A site that mixes clustered carboxylates, arginines and aromatic rings poses a problem of balance: a binder must cover nonpolar surface while compensating any charges it takes out of water. Here the site belonged to a CoA pyrophosphatase from Gammaproteobacteria, and the binder was a nanobody. All structures and binding effects described here were computed, not measured.

Target sequence: MKRQHIIQSLEPLTGISDWTHNERDDGLTNAAVLIPLVKRNEWHILLTKRTDHLHHHPGQVSFPGGRADAIDVSPLNTALRETTEEIGIDKHLIELVGVIEPYLTVTDFCVVPIVGFVDSNFELKIDEFEVAEVFEVPLSTVLNMAEYKRKEIFWKGKNRLYWELMYNGYQIWGATAAMLYAFAERLTNMKN

Starting nanobody: EVQLVESGGGLVQPGGSLRLSCAASGFVSGIDGMAWYRQAPGKGRELVAGIYDGGSTYYADSVKGRFTISRDNAKNTLYLQMNSLRPEDTAVYYCAARLDDDFAGVRDTHWGQGTLVTVSS

Folding the sequences together gives this model.
Amino acid sequence: MKRQHIIQSLEPLTGISDWTHNERDDGLTNAAVLIPLVKRNEWHILLTKRTDHLHHHPGQVSFPGGRADAIDVSPLNTALRETTEEIGIDKHLIELVGVIEPYLTVTDFCVVPIVGFVDSNFELKIDEFEVAEVFEVPLSTVLNMAEYKRKEIFWKGKNRLYWELMYNGYQIWGATAAMLYAFAERLTNMKN
Amino acid sequence: EVQLVESGGGLVQPGGSLRLSCAASGFVSGIDGMAWYRQAPGKGRELVAGIYDGGSTYYADSVKGRFTISRDNAKNTLYLQMNSLRPEDTAVYYCAARLDDDFAGVRDTHWGQGTLVTVSS
Repeated sequence: MKRQHIIQSLEPLTGISDWTHNERDDGLTNAAVLIPLVKRNEWHILLTKRTDHLHHHPGQVSFPGGRADAIDVSPLNTALRETTEEIGIDKHLIELVGVIEPYLTVTDFCVVPIVGFVDSNFELKIDEFEVAEVFEVPLSTVLNMAEYKRKEIFWKGKNRLYWELMYNGYQIWGATAAMLYAFAERLTNMKN
Repeated sequence: EVQLVESGGGLVQPGGSLRLSCAASGFVSGIDGMAWYRQAPGKGRELVAGIYDGGSTYYADSVKGRFTISRDNAKNTLYLQMNSLRPEDTAVYYCAARLDDDFAGVRDTHWGQGTLVTVSS
């Protein structure tokens, strides 16, 4: 898949408001993540695996990203800062190219997923307090819509539906899988 | 909401010691781990030391053997004992609390405002 096709499938970054202009009155918390694409023999998406030392959902797979911090001007700043802090990729190695629809989590976050191209010569410096490892998923796997399974879990008093994508022994699920699914739908035009 | 207030920074000579404190208040029952990060001028924030809810600790190689992290659960206060300080330890030191956000798949870190440590002769 060509860079231009990926870019054309996204909403432009010029439409994103700064955090101060997007103050919430709905009780949700602002967050942003990076969907980081690296060119190999095909495009790959970088994901993190959580350390087993944190006792909630050890080994959970996520995008680099997190809660907006007071120093962040915009969702772009949050995504870049979190990526550098979590896995040490220098911001100048990341080209932000677009955004997809916000994802609302069951823990009351509104997550802005920002898509960026990462220079293939990046070096990792992992935050070992939080991150056990970084791994890559081929874009061809992400685009295979039949591999996403709809699962159900009882959590905080409700049955909740979530997507799951299994890859090479990694379980990608919940918000991460949902954002991958939404990204894949845009790239394949499945919403036609 | 979690609030974090750091104290104990200041100016110290090489070889000296400082003790940083971070008082946590608000929704502290959701804290999964706490850590000290630092930011030197022109650099990103880097991990210095962390302590998990279960009590195990992590130290960056650059501070191992010189710094000790500890937590007083009764006071909800995180400490960093800094010994044998070097000029390269000069930075703004930040307290961070990691909250449980597991279904979000989003890093939920709360930061203090920072306390400046200057190591200079």

Numbering is sequential along each chain and follows no antibody scheme. Every change was made in the binder, on the best design so far, called the reference.

## Mutant 1: Y52P

Y52 in CDR2 lay against target H53, L54 and F129 and hydrogen-bonded to the F129 backbone. Proline was predicted to be neutral. It kept the H53 and F129 contacts, which may have sufficed, although the backbone bond disappeared, as did one between binder Y58 and target E128.

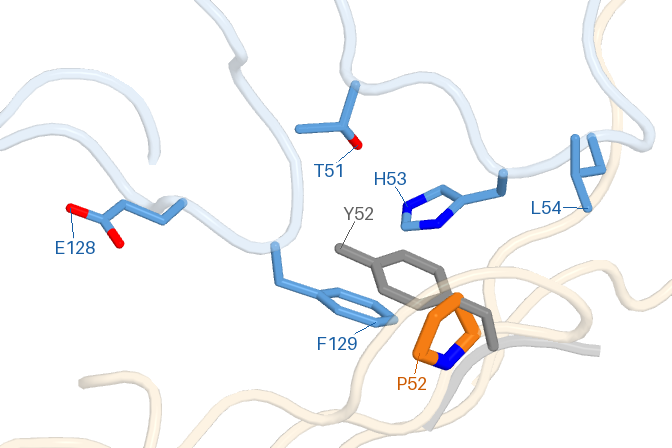
Y52P, with the old side chain gray, the new one orange, and target residues including H53, L54 and F129 blue. Each close-up shows one of several predicted models, with close polar atoms joined by dashes; the text follows the consensus of the predictions, so the two can differ.

## Mutant 2: D100H, F103Y, R107E

In CDR3, D100 hydrogen-bonded to target H56, F103 rested on a hydrophobic patch (target V106, I153, W155 and W173), and R107 formed salt bridges with target E82, D127 and E130. The mutant ranked worse. Its pose was uncertain, but placing glutamate among carboxylates plausibly contributed.

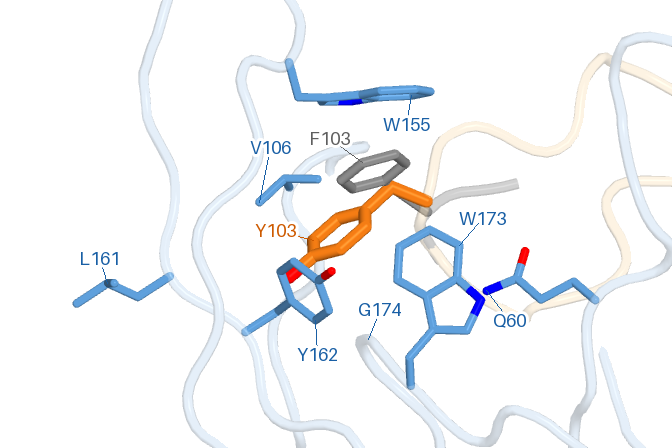
F103Y near target V106, W155 and W173.

## Mutant 3: D32Y

D32 in CDR1 touched target L54 and H55. With tyrosine, predicted affinity was essentially unchanged. The ring kept L54 and exchanged H55 for packing and a hydrogen bond with target H56, apparently an even trade.

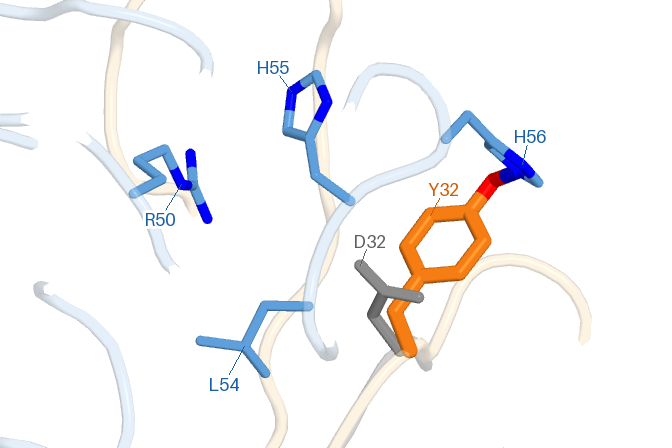
D32Y beside target L54, H55 and H56.

## Mutant 4: F103L, A104N, D108L

F103 covered the hydrophobic patch, A104 touched target T105, and D108 paired with target R67 while lying against F109. Together these CDR3 changes were predicted to be deleterious. No reliable pose emerged, so loss of the salt bridge was only one possible cause.

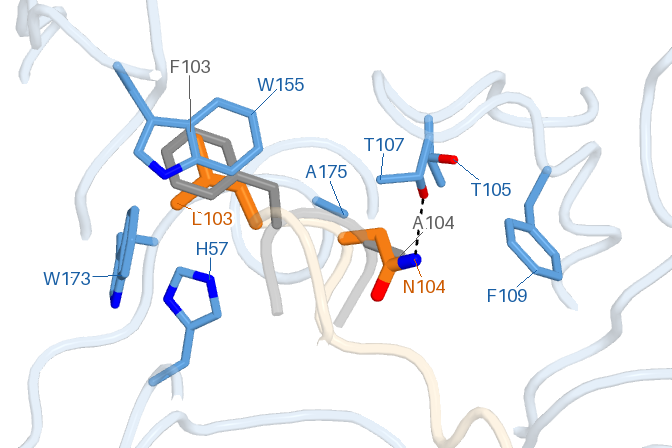
F103L and A104N with target T105, F109, W155 and W173.

## Mutant 5: A35W, F103L, A104R

A35 in CDR1 sat against target F129, while F103 and A104 met the patch and target T105, respectively. Predicted affinity was far lower. The complex could not be modelled with confidence; large side chains replacing both alanines may have crowded the interface.

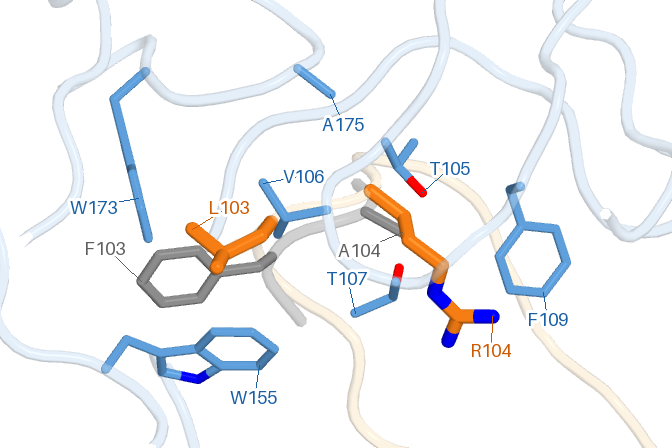
F103L and A104R with target T105, T107, W155 and W173.

## Mutant 6: M34G, I51W, V106Y

M34 in CDR1 and I51 in CDR2 only grazed target F129, whereas binder V106 in CDR3 nestled against target G66, F109 and V111. This combination ranked worse and gave no dependable pose. Tyrosine may have been too large, or the other changes may have disturbed the nanobody's own core.

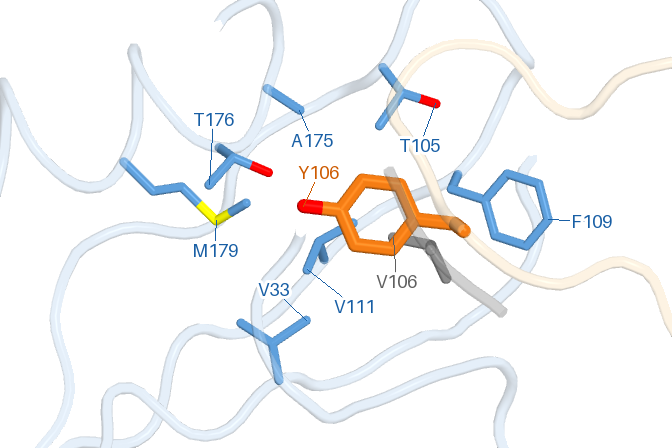
V106Y among target F109, V111 and T176.

## Mutant 7: G105K

G105 in CDR3 made marginal contact with target Q60, S62 and T176. Lysine left the ranking about level. It hydrogen-bonded to Q60 and lay along target W173, A175 and T176, gains perhaps offset by the cost of partly burying a flexible, charged side chain.

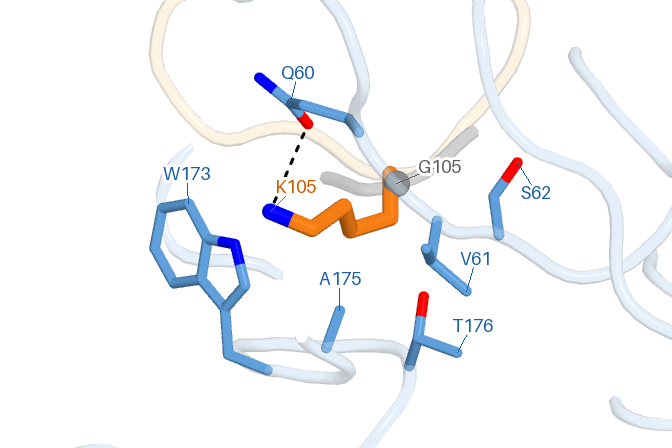
G105K near target Q60, W173, A175 and T176.

## Mutant 8: G50R, Y52I, R98F

G50 in CDR2 scarcely reached target F129, and Y52 engaged target H53, L54 and F129. R98 in CDR3 formed a salt bridge with target E130, close to the like charge of target R50. The set was predicted to be strongly deleterious. Without a trustworthy pose, crowding near F129 and loss of the bridge remained conjectures.

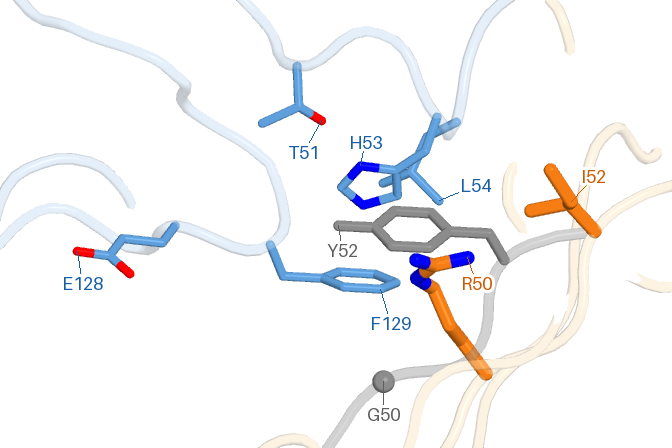
Y52I and G50R beside target H53, L54 and F129.

## Mutant 9: F103V

Valine replaced F103 on the hydrophobic patch. The mutant ranked about the same as the reference. V103 lost target V106 and I153 but kept W155 and W173 and added H57, suggesting that a smaller hydrophobe could cover enough surface.

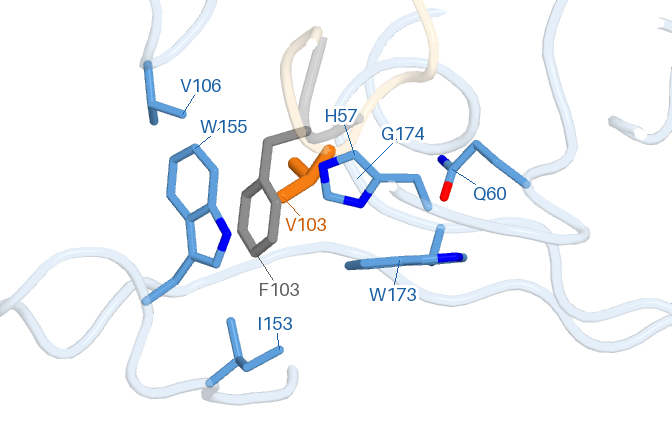
F103V with target H57, I153, W155 and W173.

## Mutant 10: G50T

G50, at the fringe of target F129, became threonine. The predicted effect was neutral. T50 and binder Y37 now pressed against F129, but binder R98 lost its salt bridge to target E130, so gains and losses may have cancelled.

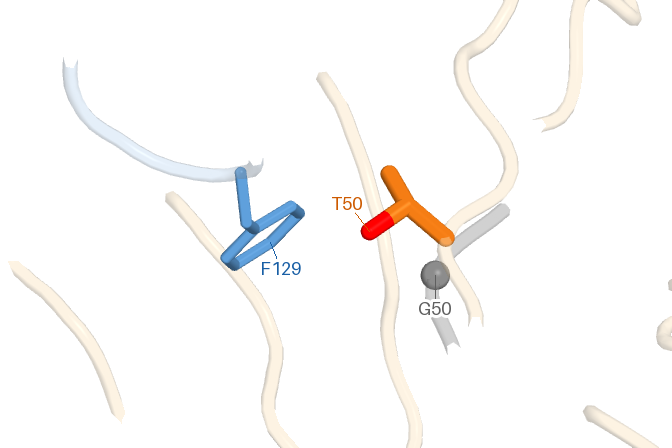
G50T next to target F129.

## Mutant 11: F103Y

This change added a hydroxyl to the ring covering the hydrophobic patch. Predicted affinity hardly moved. Like valine, tyrosine touched target H57, W155 and W173. Its tolerance alone pointed to D100H, R107E or the combination as the problem in mutant 2.

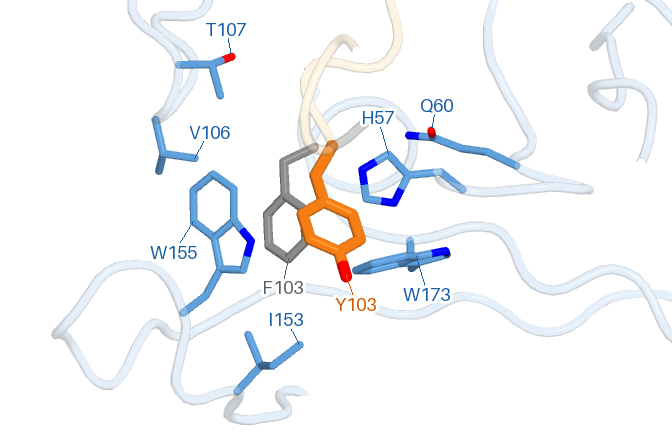
F103Y with target H57, W155 and W173.

## Mutant 12: G50W, D102Y, F103I

G50 skirted target F129, D102 in CDR3 touched target H57, and F103 lay on the patch. The combination was predicted to be neutral. W50 met F129, Y102 contacted target H57 and W173, and I103 kept only W155. Lost hydrogen bonds from binder Y52 and Y58 may have balanced the new packing. Bulk at binder position 50 therefore seemed insufficient to explain mutant 8.

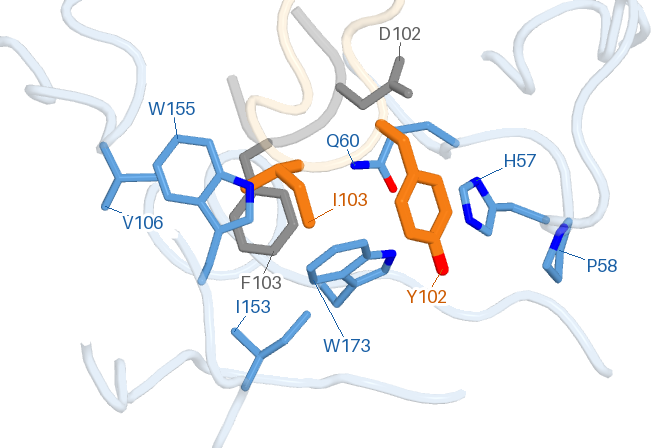
F103I and D102Y near target H57, Q60, W155 and W173.

## Mutant 13: D102H

D102, resting against target H57, became histidine. This mutant ranked better and replaced the starting design as the reference. H102 touched the same residue, so the contacts did not explain the gain.

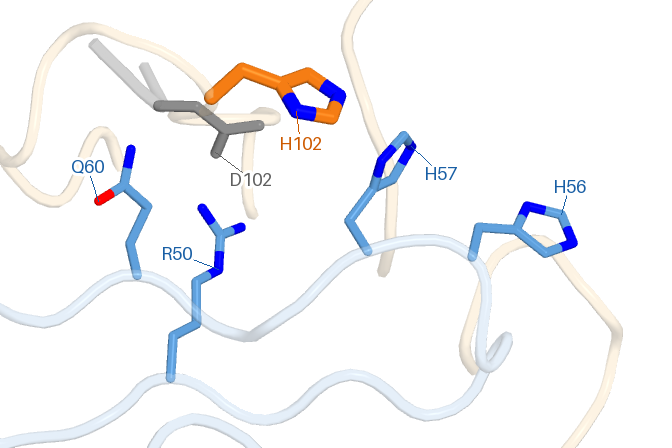
D102H beside target H56, H57 and Q60.

## Mutant 14: F103W

In the reference carrying H102, F103 contacted target I153, W155 and W173. Tryptophan was predicted to be beneficial and was carried forward. Its partners were the same, but the broad indole probably covered them more fully, which valine and tyrosine could not offer in the earlier background.

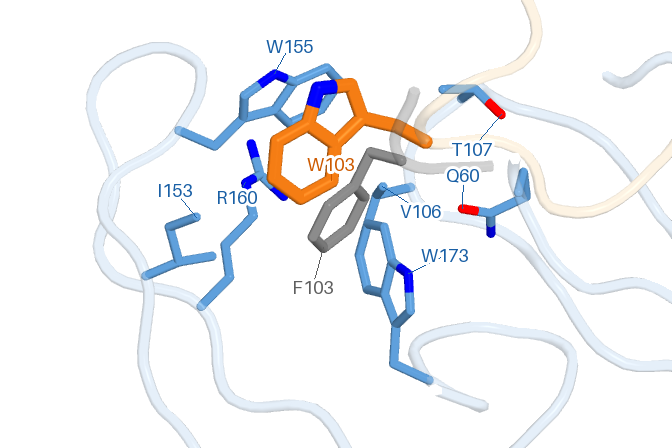
F103W with target I153, W155 and W173.

## Mutant 15: G54D, Y58K, T109R

In CDR2, G54 brushed target H53 and Y58 hydrogen-bonded to target E128; T109 in CDR3 lightly touched target R67 and E130. Predicted affinity was higher, and all three changes joined the reference. D54 remained peripheral, K58 lay against target F129, and R109 formed salt bridges with target E82, E85 and D127. That charge pairing was the likeliest explanation, although no mutant isolated it.

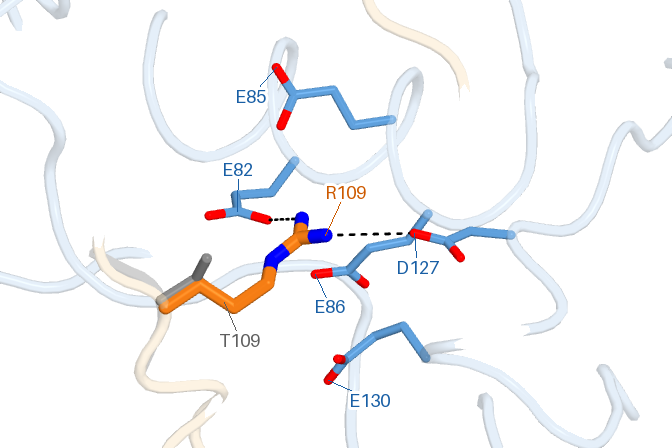
T109R among target E82, E85, E86, D127 and E130.

## Mutant 16: D32W

D32 now formed a salt bridge with target R50 and touched H53. The tryptophan mutant ranked worse and was not kept. W32 hardly reached R50, and hydrogen bonds from binder R98 and L99 to target T51 and R50 were lost. D32 had lacked this bridge when D32Y was tolerated, which may explain the difference.

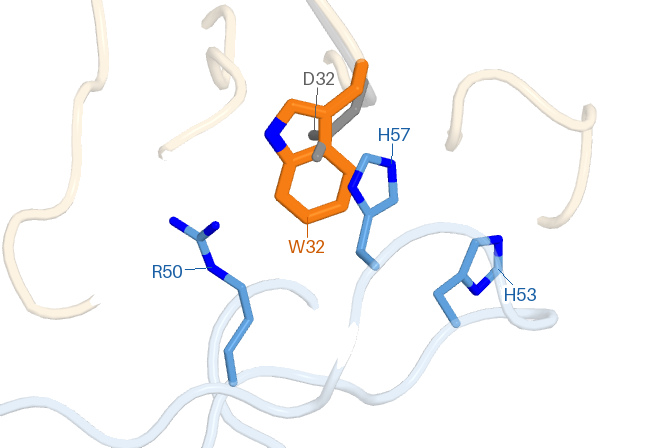
D32W near target R50, H53 and H57.

## The resulting design

Mutant 15 was the best overall. Carrying G54D, Y58K, D102H, F103W and T109R, it ranked far better than the start and had a confidently predicted interface.

Final nanobody: EVQLVESGGGLVQPGGSLRLSCAASGFVSGIDGMAWYRQAPGKGRELVAGIYDDGSTKYADSVKGRFTISRDNAKNTLYLQMNSLRPEDTAVYYCAARLDDHWAGVRDRHWGQGTLVTVSS

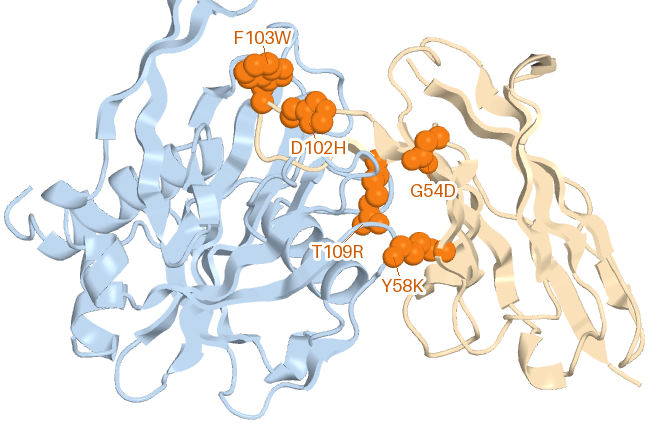
The final complex, with the target pale blue, the binder pale orange and side chains that differ from the start as orange spheres.

The predictions favored a CDR3 that matched both chemistries of the site. Binder R98, R107 and R109 faced the target's carboxylates, while binder D108 paired with target R67. Tryptophan at 103 suited target I153, W155 and W173, a compact valine at 106 fitted against target F109 and V111, and histidine was preferred to aspartate at 102. Outside CDR3, binder D32 answered target R50, and binder A35, L47, Y52 and K58 surrounded target F129.

The predictions argued against tryptophan at 32 once its salt bridge had formed. Less certainly, because the changes came in groups, they disfavored removing or reversing the charges at 98, 107 and 108, and adding bulk at 35, 104 or 106. Extra contacts alone, as at binder positions 50 and 105, did not raise predicted affinity.